# Substitutions in a nanobody against an MmcQ/YjbR family protein

The target is an MmcQ/YjbR family DNA-binding protein from Sphingobacteriaceae, or possibly one domain of it: MQDKTILALTFIRQVVLTLPDVYEQICFDTPAFYVNKNIFARLKEDGENLVIHTIEREKWMDKDPKTFFITDHYLKYKYMLVNLDRVEPEDLRQLLLTAFKTRASKTTLKKKH

The starting binder is a nanobody (VHH) of 123 residues: EVQLVESGGGLVKPGGSLRLSCAASGFTFSSYNMAWFRQAPGKEREFVSAIFRDGLTLYARSVKGRFTISRDNAKNSLYLQMNSLRAEDTAVYYCAAARGLITVARTGSSGYWGQGTLVTVSS

Co-folded model of the target and the binder:
Amino acid sequence: MQDKTILALTFIRQVVLTLPDVYEQICFDTPAFYVNKNIFARLKEDGENLVIHTIEREKWMDKDPKTFFITDHYLKYKYMLVNLDRVEPEDLRQLLLTAFKTRASKTTLKKKH
Amino acid sequence: EVQLVESGGGLVKPGGSLRLSCAASGFTFSSYNMAWFRQAPGKEREFVSAIFRDGLTLYARSVKGRFTISRDNAKNSLYLQMNSLRAEDTAVYYCAAARGLITVARTGSSGYWGQGTLVTVSS
């Protein structure tokens, strides 16, 4: 995991840590990103995939199932796996911002960036 | 054949400046995210800076405000302007290219590395 994910984590941090009420904590021994008390993104233990909150995973999985997918563990939850070696930076930015907006409180959403 | 060739390294005094270049060939340069890494003697390779194909830039905390990354897609070239150099910046600097966000991923990654150029900051 050492240098493997440094670019991905740096990208994620620059996208989300300037957003209101967002913070990073370790969850299941990997970095996770929260808004208020809601996790919206977490690096998976394999160091290759990001777990991200989405209500649109069927759309993403239909677009590119090699990059966007689930395992049985996530079947009943609103999360999706994202392959960090394949994902376009523009797509990951959109996913991160949408996950933040979906998980944030109304109070948080009224704050300026 | 993919090639990344770094140049511009050398000896400089503390507080000085250097500009590194990386000439790329053998792939569609404009489709890749580009990065600089460095490795000091006896240390692990560490991230310095990246510039994505959409123009977004990233910097390690230790170099932010002193180094500027840029790219010229017409010349298939990546640059690193290094100002206010310190002894701690002494290292071999490597150019790297990747399609995704795992530029340093192992086997199975779509990433490439250059051979490196030595930067020495010394009185």
């Amino acid at each position: 995991m050492q240098d493997k994910t440094i670019l991905a984590l740096t990208f994620i941090r620059q996208v989300v840590l300037t957003l209101p009420d967002v913070y990073e904590q370790i969850c299941f021994d990997t970095p996770a990103f929260y808004v208020n008390k809601n996790i919206f993104a977490r690096l998976k233990e394999d160091g290759e995939n990001l777990v991200i909150h989405t209500i649109e995973r069927e759309k993403w999985m239909d677009k590119d199932p090699k990059t966007f997918f689930i395992t049985d563990h996530y079947l009943k939850y609103k999360y999706m796996l994202v392959n960090l070696d394949r994902v376009e930076p523009e797509d990951l930015r959109q996913l991160l911002l949408t996950a933040f907006k979906t998980r944030a409180s109304k109070t948080t959403l009224k704050k300026k960036h | 054949e993919v090639q990344l060739v770094e140049s511009g390294g050398g000896l400089v005094k503390p507080g000085g400046s250097l500009r590194l270049s990386c000439a790329a060939s053998g792939f569609t340069f404009s489709s890749y995210n580009m990065a600089w890494f460095r490795q000091a003697p006896g240390k692990e390779r560490e991230f310095v800076s990246a510039i994505f194909r959409d123009g977004l830039t990233l910097y390690a905390r230790s170099v932010k405000g002193r180094f500027t990354i840029s790219r010229d897609n017409a010349k298939n070239s990546l640059y690193l302007q290094m100002n206010s150099l310190r002894a701690e910046d002494t290292a071999v600097y490597y150019c790297a290219a990747a399609r995704g966000l795992i530029t340093v991923a192992r086997t199975g990654s779509s990433g490439y590395w250059g051979q490196g150029t030595l930067v020495t900051v010394s009185s």

The site combines helical target residues between T5 and Q14 and around P89 with loops at the N-terminus, at G47 and E48, and from L84 to E88. The nanobody meets it through CDR2 and CDR3, while its framework residues F37 and F47 rest on target I6. Numbering runs sequentially along each chain and follows no antibody scheme.

All structures and binding effects here are computed rather than measured, and may be mistaken. Each design is made from, and compared with, the best one so far, called the template.

## CDR2 beside target F11 and P89

The first substitution, F52→L, replaces a CDR2 ring that lies against target L7, F11 and P89. Predicted binding is stronger, and this design becomes the template. Leucine keeps the contacts with F11 and P89 and gives up the one with L7. A smaller hydrophobic side chain may fit here more comfortably, though the contacts alone do not explain the gain.

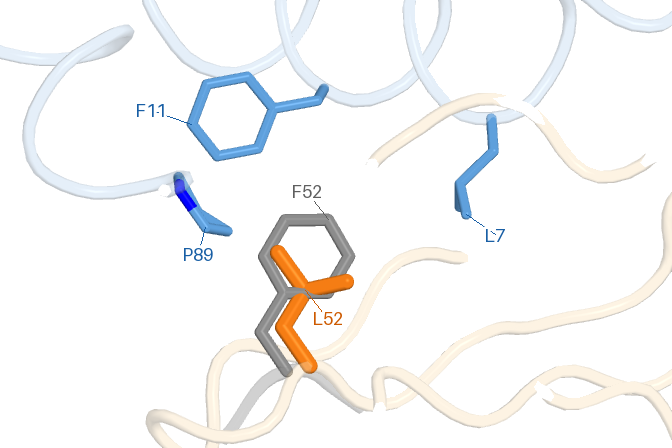
F52→L, with the old side chain in gray, the new one in orange and target L7, F11 and P89 in blue. Here and below, any dashes link polar atoms that lie close in one sampled model; only those that persist from model to model count as bonds in the text.

## CDR3 between target K4 and D85

G100→R puts a long, charged side chain on a CDR3 glycine that only grazes target L7, L84, D85 and V87. The design is predicted to bind far more weakly, so the template stays. No reliable bound arrangement emerges from which to read new contacts. Glycine takes almost no space and allows unusual backbone angles, and the loop may depend on either property.

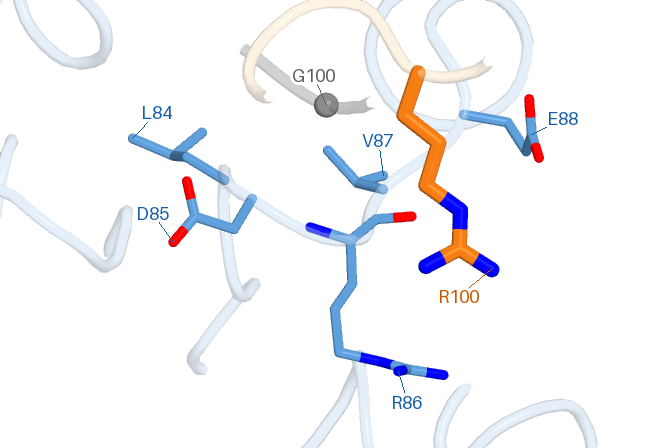
G100→R beside target L84, D85, R86, V87 and E88.

G100→R/I102→R combines that same change at the glycine with replacement of an isoleucine that touches target K4, L84 and D85. Predicted binding is again far weaker, and neither substitution is kept. The complex cannot be modelled with confidence. Since arginine at 100 is very costly by itself, this design says little about position 102.

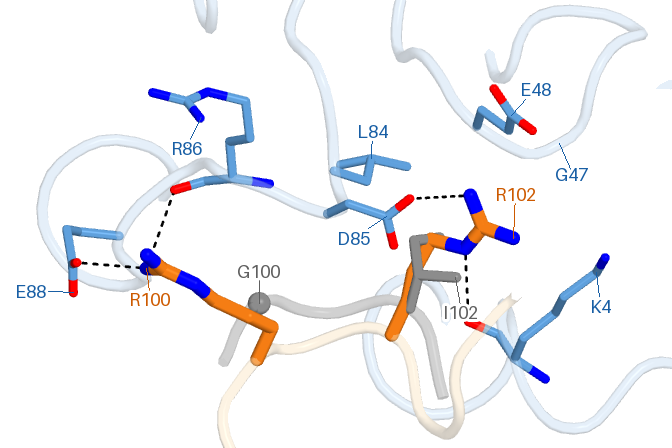
G100→R/I102→R with target K4, G47, E48, L84, D85, R86 and E88.

I102→L/T103→V changes the same isoleucine along with its neighbor, a threonine that rests on target L7 and shares a backbone hydrogen bond with target K4. The pair strengthens predicted binding, and both enter the template. Binder L102 still touches target L84 and D85, but exchanges K4 for T5 and E48, while V103 preserves the threonine's contacts. Leucine's different branching may fill the space better, or valine may suit target L7 by offering a methyl in place of a hydroxyl. The credit cannot be assigned to either alone.

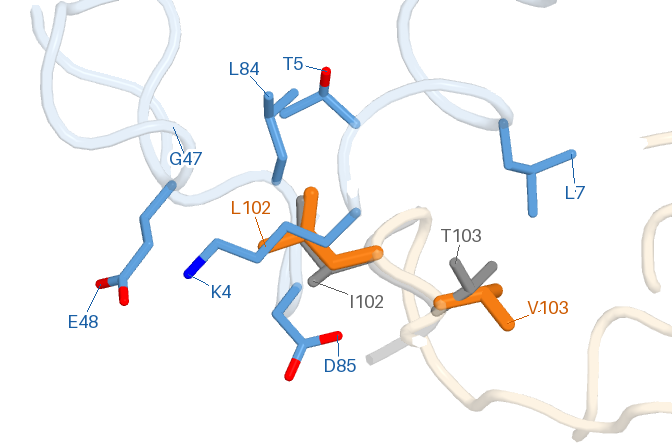
I102→L/T103→V among target K4, T5, L7, G47, E48, L84 and D85.

L102→H places a polar ring where leucine meets target T5, E48, L84 and D85. Binding is predicted to be much weaker, and leucine stays. Histidine forms hydrogen bonds to target D85 and the backbone of G47, and touches K4 instead of T5. Meanwhile, binder V103 loses its backbone bond to target K4. The new bonds probably fail to repay the cost of taking a polar group out of water and disturbing the adjacent backbone.

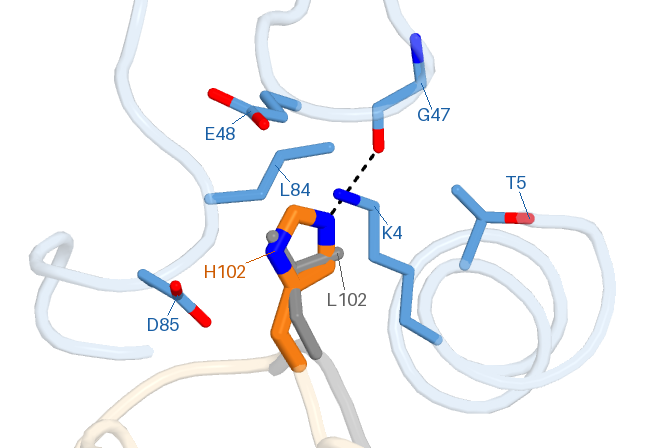
L102→H with target K4, T5, G47, E48, L84 and D85.

## CDR2 and CDR3 at the rim of the site

In CDR2, T57→P alters a residue whose backbone forms a hydrogen bond to target Q14. The result is stronger predicted binding, so proline is carried forward. The bond to Q14 persists, while binder L101 loses contact with target F11. Nothing in these contacts accounts for the improvement, but proline restricts backbone motion and may hold CDR2 near its bound shape.

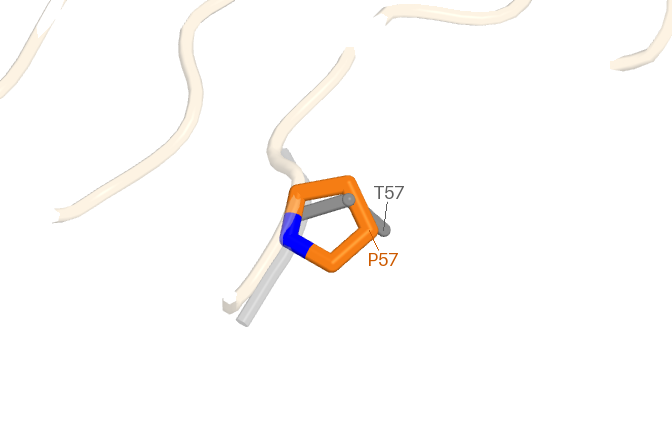
T57→P, with no target residue close enough to be drawn.

V104→D introduces an acid at a CDR3 valine that only brushes target K4. Predicted binding strengthens, and aspartate joins the template. It sits more firmly against K4 than valine does. Attraction between acid and lysine is a plausible reason, although no salt bridge is modelled.

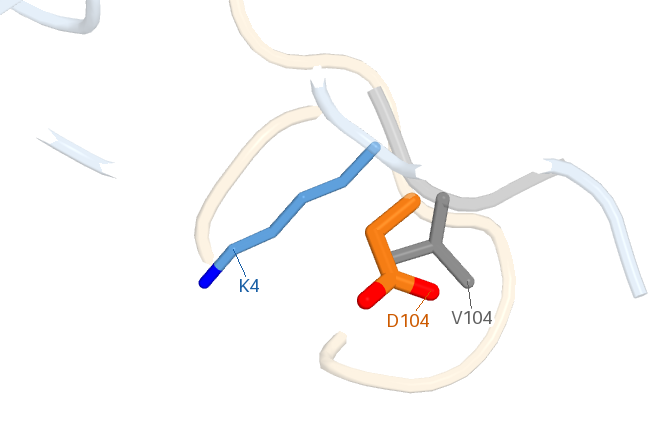
V104→D next to target K4.

Farther along CDR3, S110→P replaces a serine with no lasting hold on the target. Predicted binding is essentially unchanged, and the template keeps serine. Proline makes no steady contact either, but others shift. Binder F37 touches target D3, binder R45 forms a salt bridge with that same acid, and binder A105 meets target D85. In exchange, binder L58, L101 and D104 let go of target Q14, L7 and K4, respectively. These gains and losses may simply cancel.

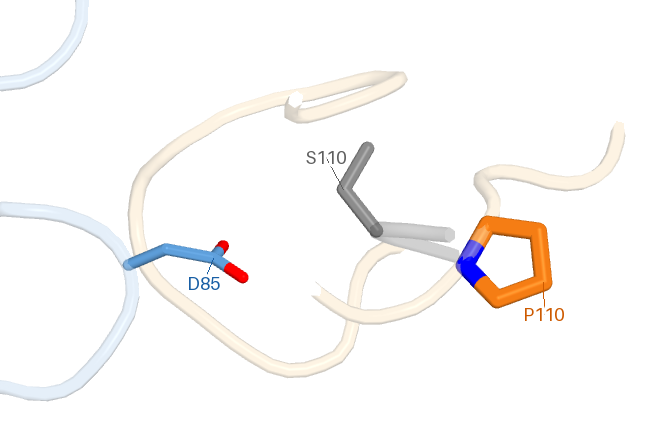
S110→P shown with target D85.

## Across the CDRs, from target K4 to E90

N33→F/L102→G adds a ring at a CDR1 position with no stable target contact and removes the side chain that meets target T5, E48, L84 and D85. Predicted binding weakens sharply, and the pair is dropped. Binder F33 reaches target L7 and P89, and G102 makes a backbone hydrogen bond with target D85. Binder L101 trades its backbone bonds to target A8 and L84 for one to V87 and touches F11. Binder R99 gains a salt bridge with target E88, while binder F47 leaves target I6. CDR3 seems to settle into a less favorable arrangement, although either substitution could be responsible.

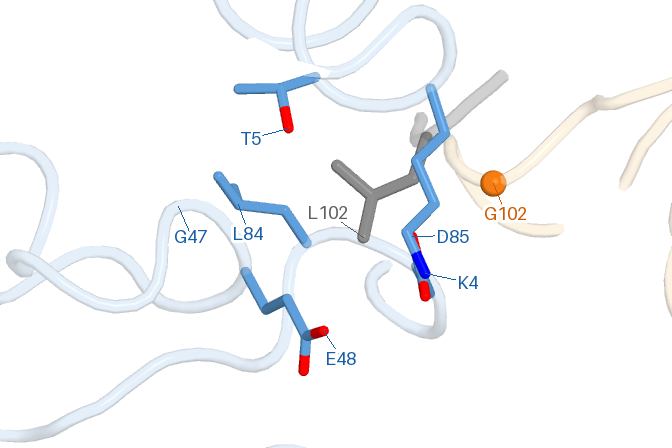
L102→G with target K4, T5, G47, E48, L84 and D85.

D54→R/V103→Y reverses the charge of a CDR2 acid lying near target E90 and enlarges the residue whose backbone bonds to target K4. This design has weaker predicted binding and is set aside. Arginine removes the pairing of like charges but finds no steady partner. Tyrosine keeps the backbone bond, while binder P57 loses its bond to target Q14. The bulk at 103 or a disturbance of CDR2 could be the cause, and this design cannot separate them.

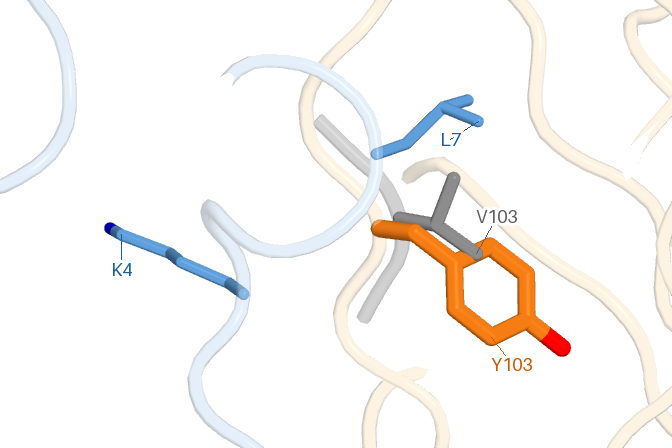
V103→Y beside target K4 and L7.

## CDR2 along the target's N-terminal helix

L58→Y replaces a leucine that spans target L7, T10, F11 and Q14. Predicted binding is weaker, so leucine remains. Tyrosine keeps all of those contacts except L7 and adds a hydrogen bond to target R93. Around it, binder F47 parts from target L7, binder L56 from target F11, and binder P57 no longer bonds to target Q14. The larger ring probably keeps its neighbors from seating well on the helix.

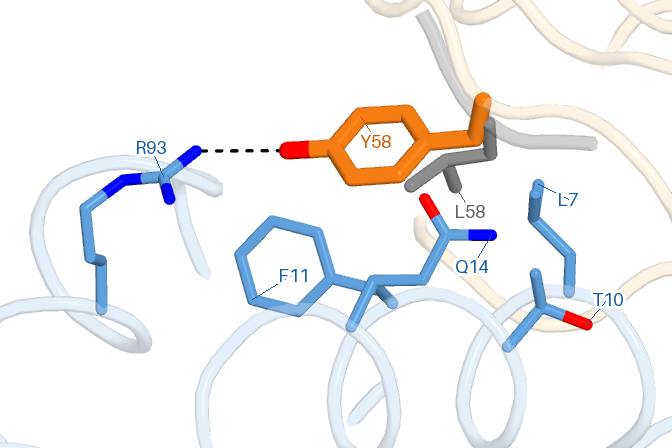
L58→Y with target L7, T10, F11, Q14 and R93.

Nearby, L56→E puts an acid in place of a leucine that leans on target F11. There is little change in predicted binding, and the template is retained. Glutamate forms a hydrogen bond to target Q14 and a salt bridge with target R93, which also pairs with binder D54. These polar interactions appear to make up for the lost hydrophobic contact without surpassing it.

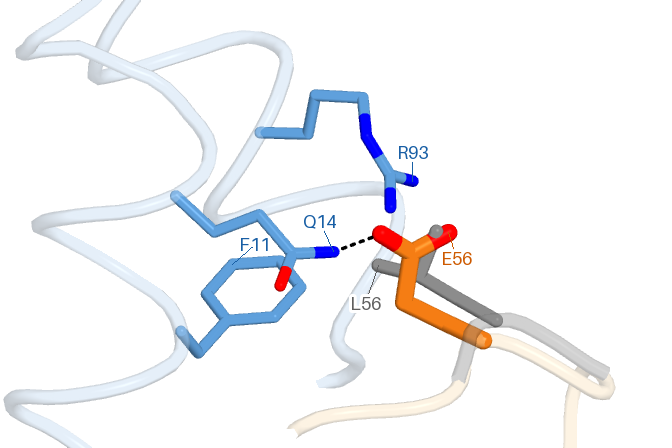
L56→E near target F11, Q14 and R93.

## The target stretch from L84 to E90

G100→R now appears on the current template, where the glycine lightly touches target L7, L84 and D85. Predicted binding comes out far weaker, and glycine is kept. This time there is a modelled arrangement to inspect: arginine lies against target D85 and bonds to its backbone, while binder L101 loses its backbone bond with target L84. This suggests that a large residue at 100 interferes with the close approach of the two backbones.

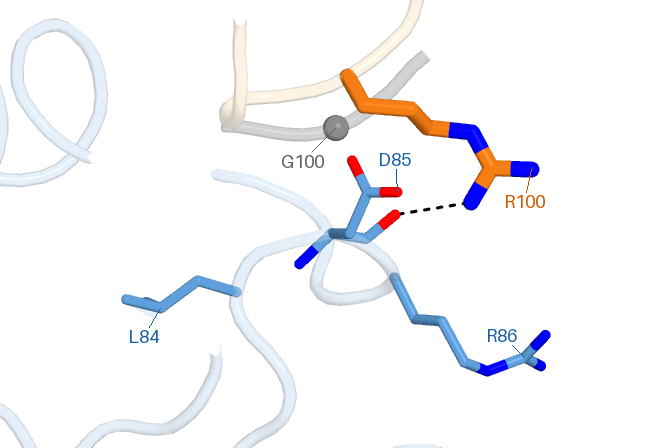
G100→R against target L84, D85 and R86.

D54→S removes the binder's negative charge near target E90. Predicted binding stays about level, so the substitution is not adopted. Serine has no persistent contact, and the backbone of binder L102 gains a hydrogen bond to target D85. Repulsion between the two acids seems to cost little, perhaps because water screens it.

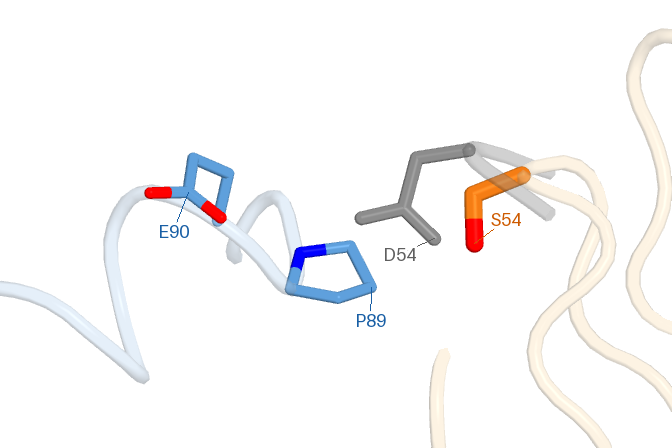
D54→S near target P89 and E90.

L102→R brings a positive charge to the position where leucine contacts target T5, E48, L84 and D85. The prediction is for weaker binding, and the template holds. Arginine forms a salt bridge with target D85 and bonds to the backbone of G47, but it loses T5 and comes close to the positive K4. Elsewhere, binder R53 and D54 gain salt bridges with target E90 and R93, respectively, and binder L101 touches target F11. As with histidine, added polar bonds seem a poor exchange for leucine's nonpolar fit, even with acids nearby.

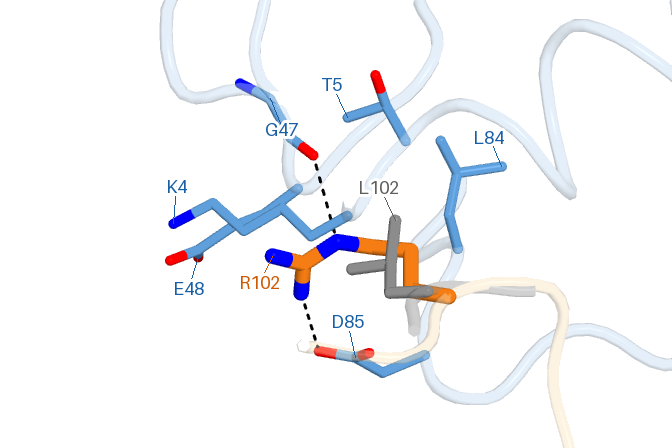
L102→R among target K4, T5, G47, E48, L84 and D85.

## CDR2 against the target's helices

L58→D sets a short acid where leucine covers target L7, T10, F11 and Q14. Predicted binding becomes much weaker, and the design is discarded. Aspartate touches only T10. Binder F47, L52 and L56 lose target L7, P89 and F11, respectively, although binder R53 picks up P89 and binder L101 picks up F11. A charge is probably costly on this largely nonpolar surface. Taken with the tyrosine result, this suggests that position 58 needs both hydrophobic character and moderate size.

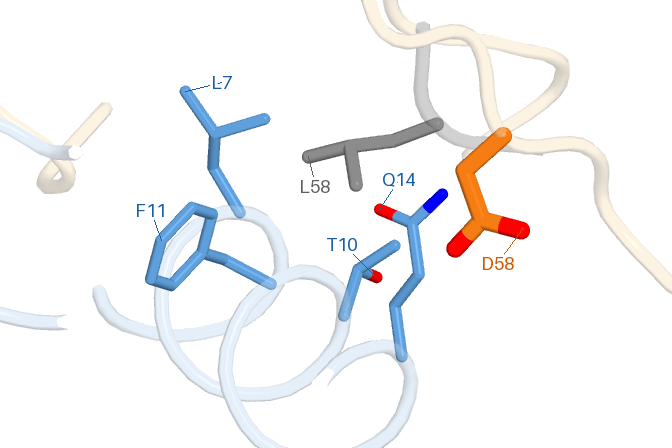
L58→D facing target L7, T10, F11 and Q14.

D54→E/V103→G lengthens the acid near target E90 and strips the side chain from the residue whose backbone pairs with target K4. Together they give far weaker predicted binding, and neither is carried forward. Glutamate presses against target P89 and E90, keeping like charges close. Glycine retains the bond to K4, and the backbone of binder L102 gains one to target D85. The contacts do not readily explain so large a loss. Glycine may loosen CDR3, or the longer acid may crowd E90.

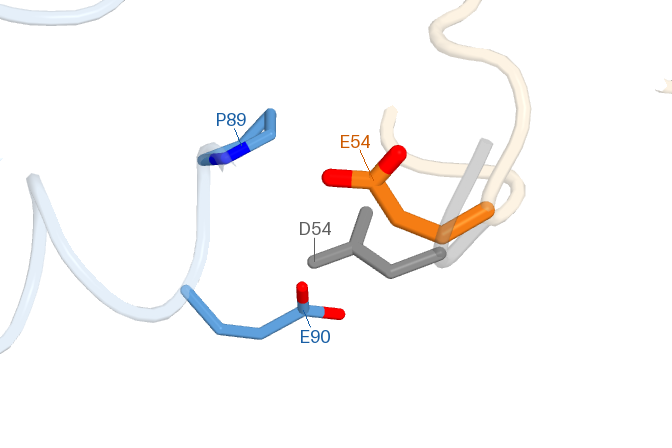
D54→E beside target P89 and E90.

## CDR3 and the target's loops

S110→K puts a long, basic side chain on the serine that lacks a steady target partner. Predicted binding is much the same, and serine stays. Lysine does form salt bridges with target E48 and D85. Such pairs may bring little net benefit at the rim, where the charges are already well hydrated and a flexible side chain must give up motion to hold them.

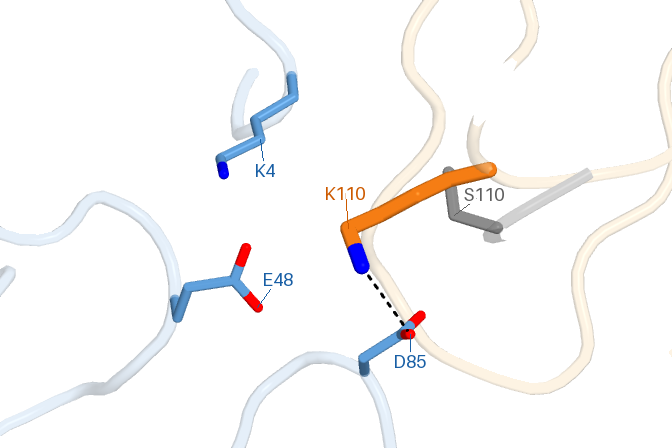
S110→K with target K4, E48 and D85.

L101→N substitutes a polar amide for a leucine that rests on target L7 and A8 and makes backbone hydrogen bonds with target A8 and L84. Far weaker binding is predicted, leaving the template as it is. The binder cannot be placed reliably, so asparagine's contacts are unknown. Because the side chains are similar in size, the likely cause is loss of a hydrophobic anchor that also positions the backbone.

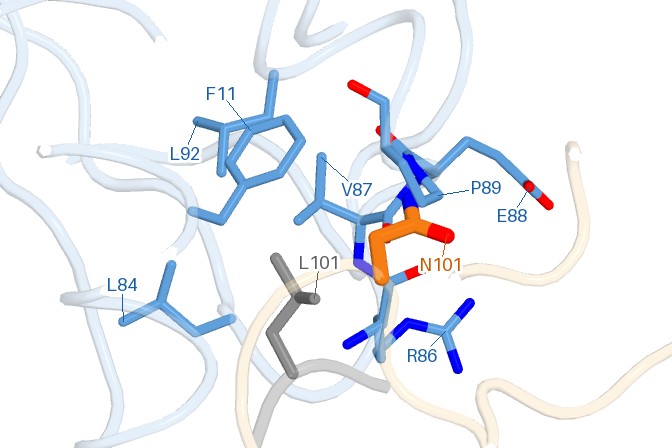
L101→N laid onto the template's pose, with target F11, L84, R86, V87, E88, P89 and L92.

## The whole interface

The best design carries F52→L/T57→P/I102→L/T103→V/V104→D. Its predicted binding is far stronger than that of the starting nanobody, and its interface is modelled with confidence.

Its sequence is: EVQLVESGGGLVKPGGSLRLSCAASGFTFSSYNMAWFRQAPGKEREFVSAILRDGLPLYARSVKGRFTISRDNAKNSLYLQMNSLRAEDTAVYYCAAARGLLVDARTGSSGYWGQGTLVTVSS

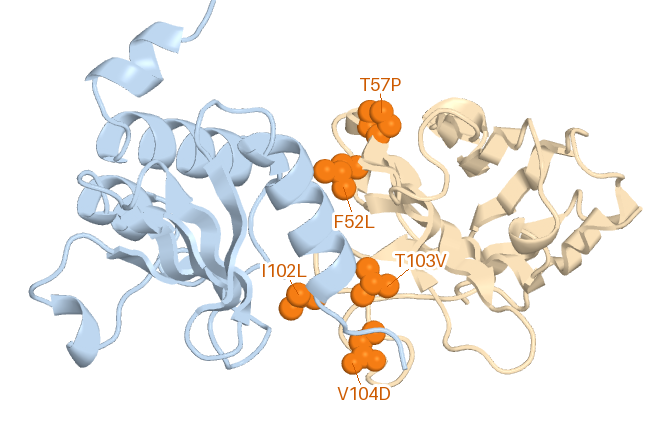
The final complex, with the target in pale blue, the binder in pale orange and the side chains that differ from the start as orange spheres.

The predictions favor a binder that covers the target's N-terminal helix with hydrophobic side chains of suitable size. Framework F37 and F47 sit on target I6, though neither is varied here. In CDR2, leucine is preferred to phenylalanine at 52, against target F11 and P89, and to tyrosine or aspartate at 58, along the helix. Proline is favored at 57, possibly for the shape it gives the backbone.

In CDR3, the predictions favor glycine at 100 and leucines at 101 and 102, with valine at 103, whose benefit is seen only together with leucine at 102. This stretch holds backbone hydrogen bonds to target K4, A8 and L84, and aspartate at 104 suits the neighboring target K4. Other binder positions are more forgiving: serine at 54, glutamate at 56 and proline or lysine at 110 make little predicted difference.

The changes to avoid are arginine at 100, polar or charged replacements for the leucines at 58, 101 and 102, and, less certainly, glycine at 102 or 103 and tyrosine at 103, which are tested only in pairs. On this target, an added hydrogen bond or salt bridge is not expected to strengthen binding when it comes at the cost of hydrophobic fit or backbone pairing.